A glutamate in a helix, with a leucine on one side and a glutamine and a lysine on the other, marks this site on a bacterial nucleotidyltransferase domain-containing protein. The binder is a nanobody, and residues are numbered sequentially along each chain, not by an antibody scheme. All structures and outcomes here are computational predictions, not experimental measurements.

Target sequence: MIKKNENPSNGLSQDDKESIVRILLEQKTIEKILLFGSRARKDYKSTSDIDIAIVDAQWTDRDINLAKDALEEKIKTPLKIDLVNYHGLKNERLKQHILGDGQVLYDSRKNP

Starting nanobody: QVQLQESGGGLVQPGGSLRLSCAASGSISGLIAMGWYRQTPGNQRELVATITSIGRTDYADSLKGRFTISRENAENTVYLQMNSLKPEDTAIYYCKYGKFSSSGRPESYWGQGTQVTVSS

The two are predicted to dock like this:
Amino acid sequence: MIKKNENPSNGLSQDDKESIVRILLEQKTIEKILLFGSRARKDYKSTSDIDIAIVDAQWTDRDINLAKDALEEKIKTPLKIDLVNYHGLKNERLKQHILGDGQVLYDSRKNP
Amino acid sequence: QVQLQESGGGLVQPGGSLRLSCAASGSISGLIAMGWYRQTPGNQRELVATITSIGRTDYADSLKGRFTISRENAENTVYLQMNSLKPEDTAIYYCKYGKFSSSGRPESYWGQGTQVTVSS
Repeated sequence: MIKKNENPSNGLSQDDKESIVRILLEQKTIEKILLFGSRARKDYKSTSDIDIAIVDAQWTDRDINLAKDALEEKIKTPLKIDLVNYHGLKNERLKQHILGDGQVLYDSRKNP
Repeated sequence: QVQLQESGGGLVQPGGSLRLSCAASGSISGLIAMGWYRQTPGNQRELVATITSIGRTDYADSLKGRFTISRENAENTVYLQMNSLKPEDTAIYYCKYGKFSSSGRPESYWGQGTQVTVSS
């Protein structure tokens, strides 16, 4: 059975998007969640990683590690999910790519 | 639709305690998190404390362990125990209920707010 709900701009099914967002929000409140990397650039293969950035000044490295563990335990997709703390990144080129190419998966300001 | 009923605010002397409560009713399935926020005139609402559907709690750093958020086992009422209250804690305290709709969209609901005044 072919999945019909994949977002053509990033290849991420609606079910996978919703699961990722739910699992992350269950850990701690988040200001914004961005998809980045090849999927956000529309330069992906079906096997490409899912690259996720947490944009929230209150998130710590411990929060990221707990969230990674929760994703590994609960997510059903076999794809690798890479999770980064945007404000903790030191690589300015990567930060620019995240903001420039990033697709919004969740934005708390859209649910005030 | 989710309705939130806040209570427990009032006037208290510095060093005193209050317990706020917030009962949620209506379409309460799909809970993400409940929390307390506070607001003073001319400022944005600021986070005080949250508790997620899996029971994880987080607090604003400025509270220094004076406040404790908890949730009733039924998961439709949240409490904020506020100890060692200071004049700077004076604010309107708002309950927030965050959920996923049946269509998977995140939604937020806010209470009307309850005034906390800390003054001698």

That glutamate is the target's Glu26. In the starting model, the binder's CDR2 gathers around it: Thr52 hydrogen-bonds to its backbone and Ile54 lies against it. From the same loop, Arg56 hydrogen-bonds to the target's Gln27, Asp58 forms a salt bridge with Lys28, and Thr50 rests on Thr29. In CDR1, Ile32 covers the target's Leu25.

From the binder's CDR3, Phe100 lies on the target's Val21 and Arg22, and Pro106 meets Tyr106, which happens to share its number. The binder's Ser108 and framework Trp110 hydrogen-bond to the backbone of the target's Asn111 and Pro112, respectively.

Each design makes one swap in the baseline, the best sequence up to that point, and is compared with it.

## Leucine at 98

G98L, in CDR3, is favored by the calculation. The binder's Gly98 has no lasting contact with the target, whereas leucine just reaches the target's Leu25 and Tyr106. These offer greasy and aromatic surface that suits an aliphatic side chain. The contact is light, so some of the benefit may instead come from restricting a loop that glycine leaves flexible. Leu98 enters the baseline.

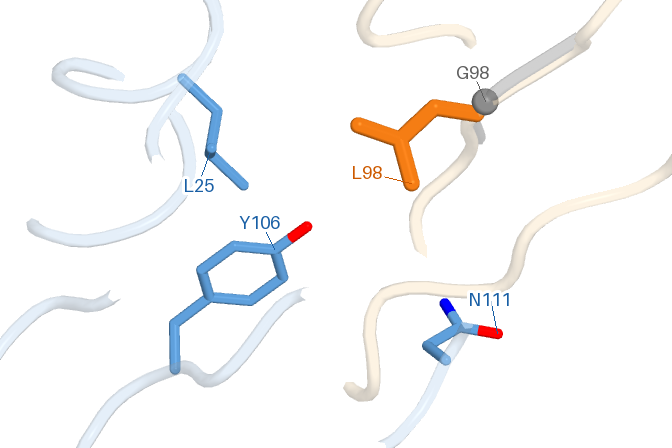
G98L beside the target's Leu25, Tyr106 and Asn111, with the old side chain in gray, the new one in orange and target residues in blue. In every panel, a dashed line is a polar contact in that particular model; the description keeps to bonds found in a majority of the models.

## Histidine at 58

D58H, in CDR2, leaves the modelled interface about level. Aspartate both lies against the target's Lys28 and pairs with its charge; histidine keeps the packing and gives up the salt bridge. That ion pair therefore seems dispensable, at least when another polar side chain takes the position. The baseline keeps Asp58.

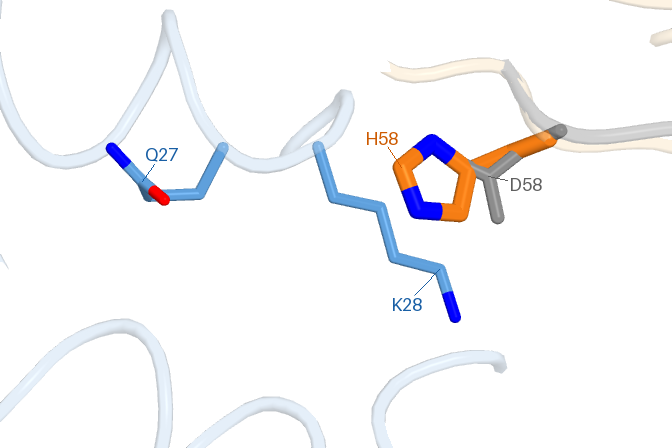
D58H with the target's Gln27 and Lys28.

## Valine at 96

With K96V, at the base of CDR3, the modelled interface deteriorates. Neither lysine nor valine makes a steady contact with the target, so the contacts do not explain the loss. The lysine may help through its charge or by supporting the loop. It stays in place.

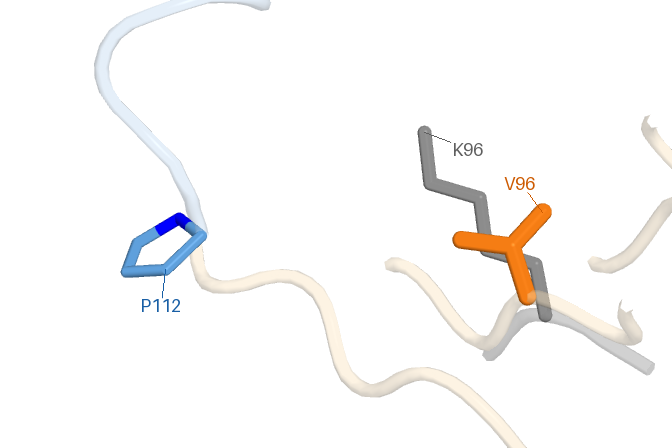
K96V with the target's Pro112.

## Leucine at 58

The calculation strongly disfavors D58L. Like histidine, leucine still lies against the target's Lys28 without a salt bridge. Since histidine loses that bridge at no evident cost, the missing charge is unlikely to be the whole explanation. More plausibly, a purely hydrocarbon side chain is a poor neighbor for the polar groups of this target loop. The swap is dropped.

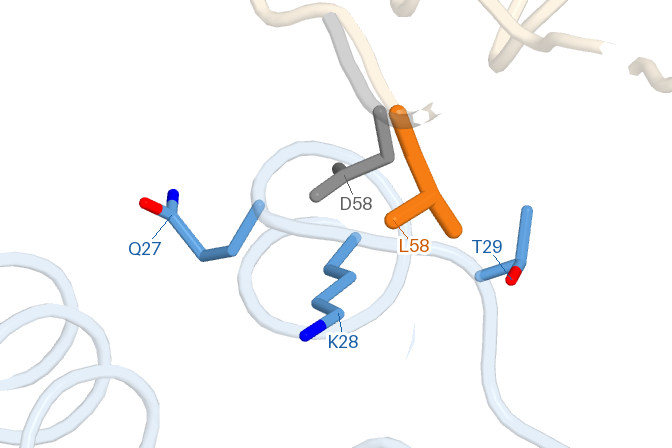
D58L with the target's Gln27, Lys28 and Thr29.

## Phenylalanine at 29

S29F, in CDR1, makes no appreciable difference to the calculation. The binder's Ser29 has no settled partner on the target, and the much larger phenylalanine finds none either. An aromatic ring needs a surface to lie on before it can add to an interface. The baseline is unchanged.

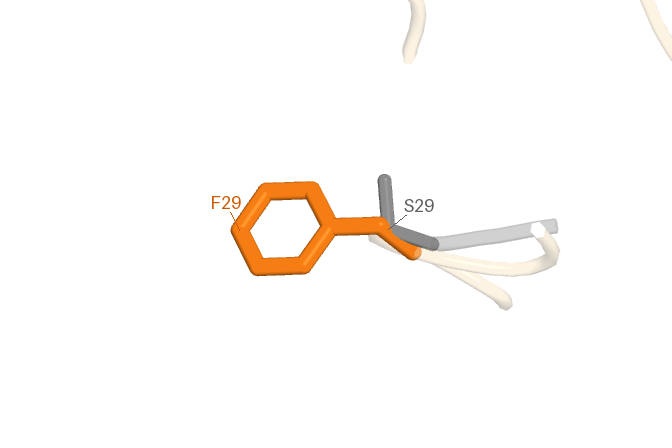
S29F, with no target residue close enough to be drawn.

## Valine at 54

After I54V, in CDR2, the modelled interface is much as before. Both side chains rest against the target's Glu26, whose hydrocarbon stem can accept nonpolar contact despite its charged tip. Valine keeps isoleucine's branched shape with one carbon fewer, and that carbon appears to matter little. Ile54 is retained.

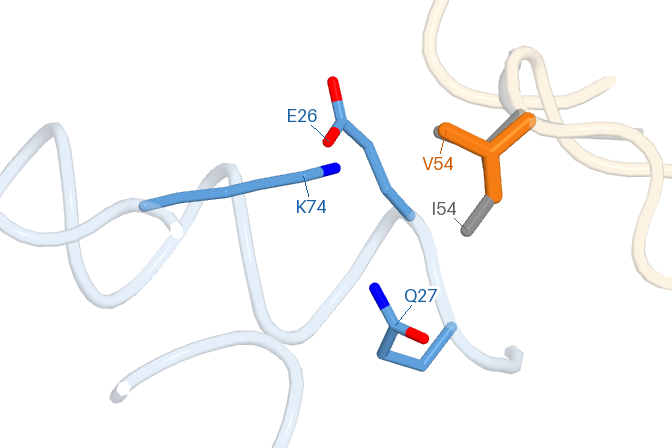
I54V with the target's Glu26, Gln27 and Lys74.

## Lysine at 53

The modelled interface deteriorates sharply with S53K, also in CDR2. The binder's Ser53 only grazes the target's Glu26, and although lysine carries the complementary charge, it makes no stable contact at all. Its neighbors suffer too: the binder's Ile54 loses its packing on Glu26, and Arg56 its packing on Gln27. The long side chain probably disturbs how this turn sits on the target. Serine stays.

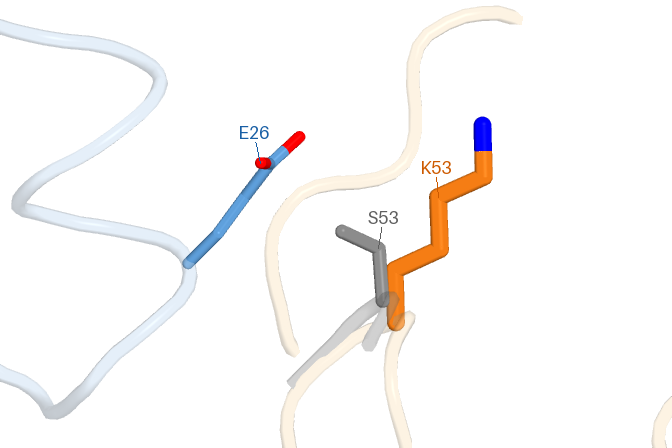
S53K with the target's Glu26.

## Lysine at 30

G30K, in CDR1, is neither favored nor disfavored by the calculation. The binder's Gly30 brushes the target's Arg22, and lysine gives up that faint contact without establishing another. The position seems peripheral enough for a flexible side chain to stay out of the way. The swap is not kept.

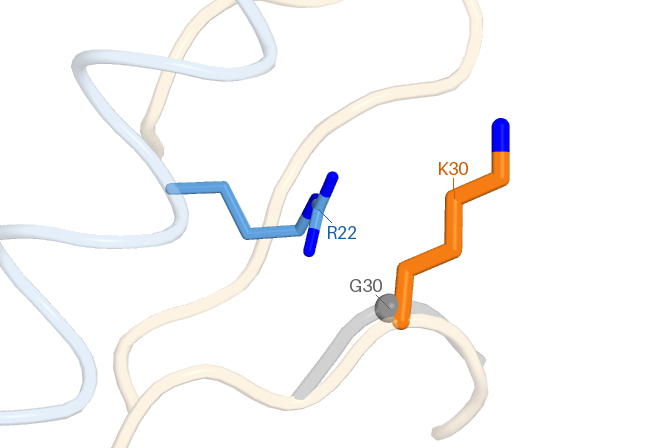
G30K with the target's Arg22.

## Arginine at 30

G30R likewise leaves the modelled interface essentially unchanged. Where glycine only skims the target's Arg22, the new arginine brings a positive charge close to it. Like charges repel, yet no clear penalty appears, perhaps because water screens them at the edge of the site. Neither basic residue offers an advantage, and Gly30 remains.

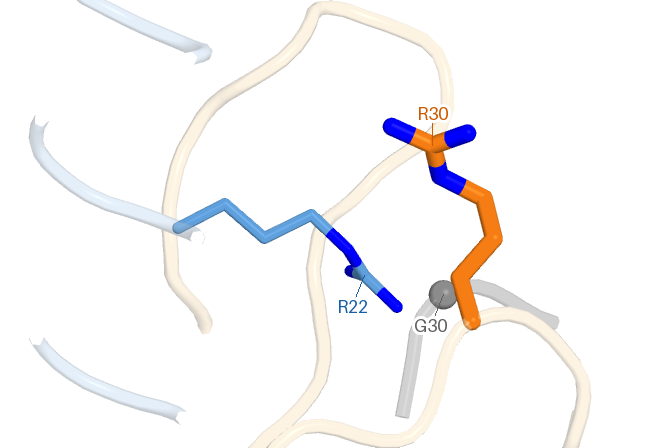
G30R with the target's Arg22.

## Tyrosine at 56

R56Y, in CDR2, is disfavored by the calculation. Arginine and tyrosine both lie against the target's Gln27, so packing alone does not distinguish them. Arginine does hydrogen-bond to Gln27 in the starting model, though not in every model, and its flexible, charged side chain may suit this polar spot better than a rigid ring. The baseline keeps Arg56.

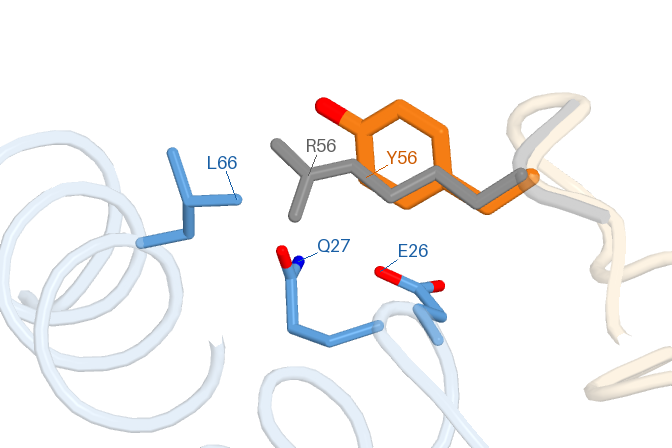
R56Y with the target's Glu26, Gln27 and Leu66.

## Isoleucine at 96

Under K96I, the modelled interface deteriorates. As with valine, there is no steady target contact before or after the swap. Both replacements remove a positive charge and introduce a nonpolar side chain that branches next to the backbone, so these designs cannot separate an effect of charge from one of loop shape. Lys96 is retained.

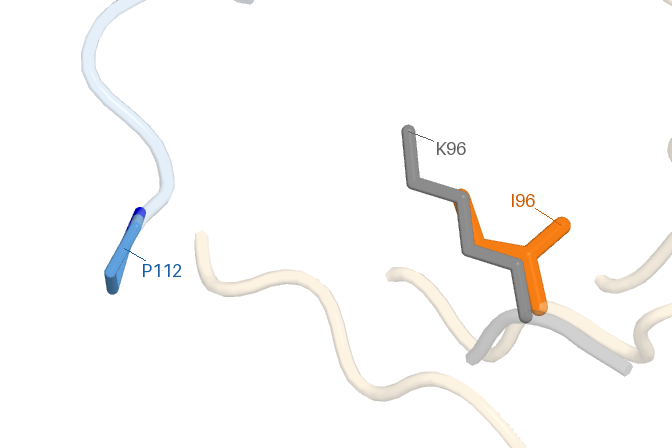
K96I with the target's Pro112.

## Glutamine at 58

The modelled interface improves with D58Q. Glutamine gives up aspartate's salt bridge but still lies against the target's Lys28, and it now extends to Thr29, packing against it and hydrogen-bonding to both its backbone and its side chain.

Glutamine is one carbon longer than aspartate, and its amide can donate as well as accept hydrogen bonds. This suggests a reading of the whole series: polar aspartate and histidine are tolerated, nonpolar leucine is not, and glutamine has the reach and chemistry to engage Thr29. Gln58 joins Leu98 in the baseline.

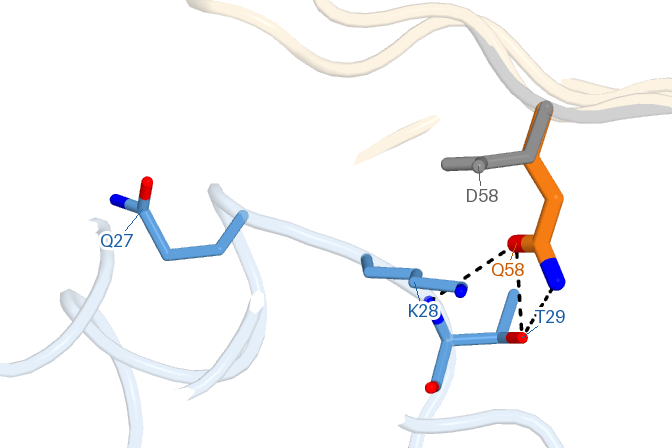
D58Q with the target's Gln27, Lys28 and Thr29.

## Threonine at 106

P106T, in CDR3, is disfavored by the calculation. In the current baseline, the binder's Pro106 sits against the target's Leu25 and Tyr106, and its backbone hydrogen-bonds to Asn111. Threonine keeps only the contact with Tyr106. Proline's ring probably serves both as a compact nonpolar surface and as a restraint that holds the backbone in position. Pro106 stays.

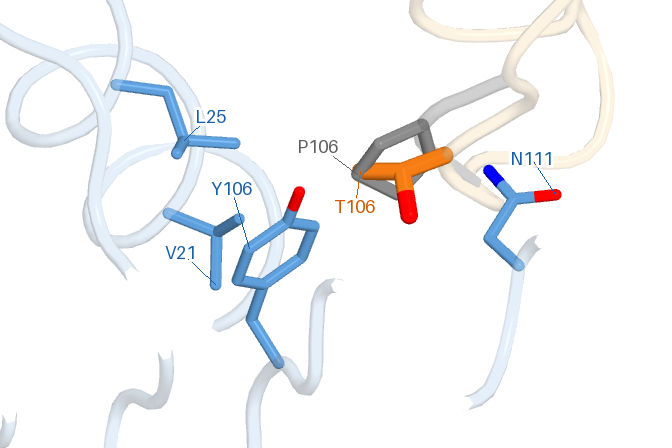
P106T with the target's Val21, Leu25, Tyr106 and Asn111.

## Asparagine at 52

T52N, in CDR2, is heavily disfavored by the calculation. Threonine lies against the target's Glu26 and hydrogen-bonds to its backbone. With asparagine, the complex cannot be modelled with confidence, so there are no reliable new contacts to compare. Asparagine can also form hydrogen bonds, but it may place its polar groups unsuitably here. The swap is discarded.

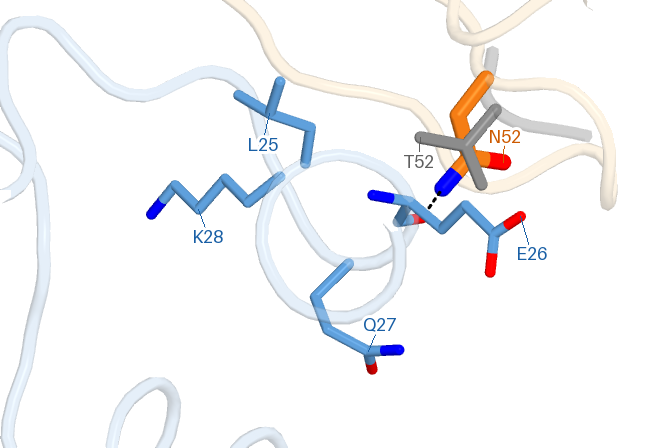
T52N with the target's Leu25, Glu26, Gln27 and Lys28.

## Arginine at 52

With T52R, the modelled interface holds roughly steady. Arginine trades threonine's hydrogen bond to the Glu26 backbone for one to the Leu25 backbone, and stretches along the target from Glu26 through Thr29. Elsewhere, the binder's Ile54 gains contact with Gln27, and Arg56 exchanges its hydrogen bond to Gln27 for a salt bridge with the target's Asp63. The binder's Thr50 loses its contact with Thr29.

Gains and losses apparently cancel. Since arginine fits, size alone cannot explain the asparagine result; what the tolerated residues share is a hydrogen bond to the target's backbone. The baseline keeps Thr52.

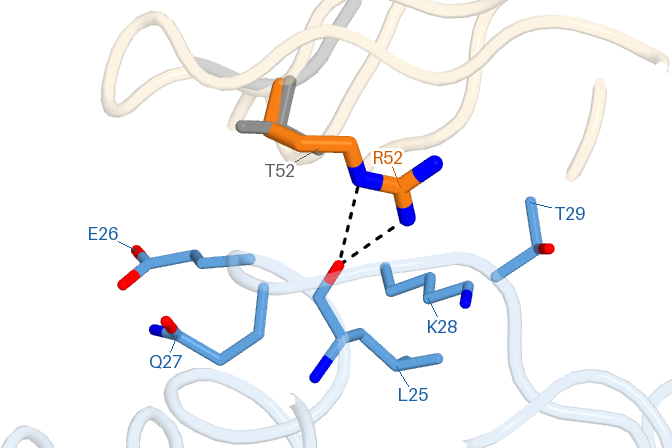
T52R with the target's Leu25, Glu26, Gln27, Lys28 and Thr29.

## Methionine at 100

The calculation favors F100M, in CDR3. Phenylalanine spreads over the target's Glu18, Val21 and Arg22, while methionine lies only against Arg22. The contacts thus shrink and do not account for the gain. A flexible, unbranched side chain may settle along the arginine more easily than a bulky ring does. Met100 is carried forward.

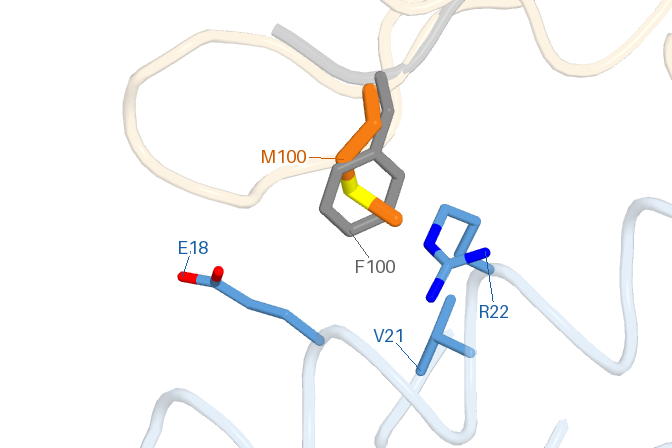
F100M with the target's Glu18, Val21 and Arg22.

## Leucine at 103

S103L, in CDR3, has no clear effect on the modelled interface. Serine and leucine alike make only glancing contact with the target's Gln14 and Glu18. These polar residues at the rim of the site presumably offer leucine little to bury itself against. Ser103 remains.

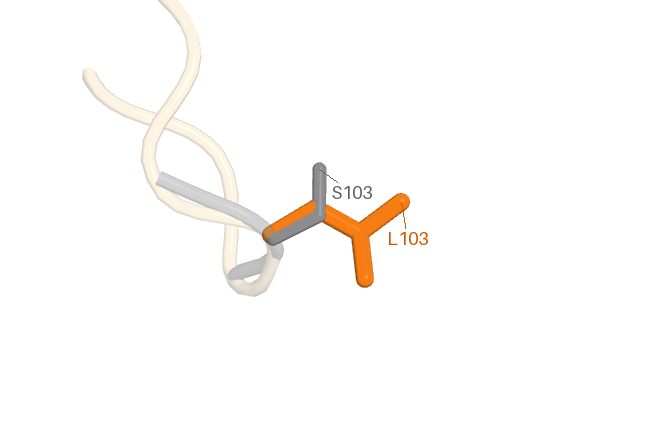
S103L, with no target residue close enough to be drawn.

## What the target wants

The best design combines G98L, D58Q and F100M. The calculation strongly favors it over the starting nanobody, and its interface is predicted with confidence.

Final nanobody: QVQLQESGGGLVQPGGSLRLSCAASGSISGLIAMGWYRQTPGNQRELVATITSIGRTQYADSLKGRFTISRENAENTVYLQMNSLKPEDTAIYYCKYLKMSSSGRPESYWGQGTQVTVSS

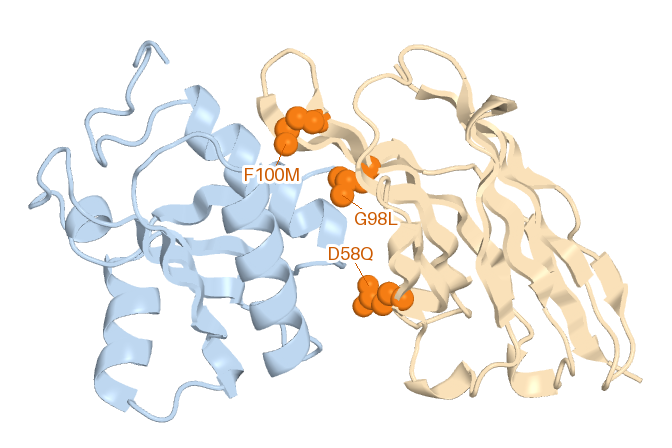
The whole final complex, with the target in pale blue, the binder in pale orange and the side chains that differ from the start as orange spheres.

The predictions favor polar recognition of the target's Glu26 to Thr29 stretch by CDR2. In the final model, the binder's Thr52 hydrogen-bonds to the Glu26 backbone, Ser53 to Glu26, Arg56 to Gln27, and Gln58 to Thr29. Position 58 does best with an amide that reaches Thr29, and a salt bridge to Lys28 appears optional. Position 52 seems to need a side chain that can bond to the target's backbone, while either isoleucine or valine serves at 54. The binder's Thr50 on Thr29 and Arg56 on Leu66 add packing.

Around the target's Leu25 and Tyr106, the predictions favor nonpolar side chains: the binder's Ile32 and Pro106 supply the packing, and leucine is preferred to glycine at 98. Against the target's Arg22, methionine at 100 is preferred to phenylalanine.

On the binder, the calculations argue against asparagine at 52, lysine at 53 and leucine at 58 most strongly, and also against tyrosine at 56 and threonine at 106. They favor keeping Lys96 over valine or isoleucine, even without a steady target contact. The larger side chains tried at the peripheral positions 29, 30 and 103 bring no predicted gain.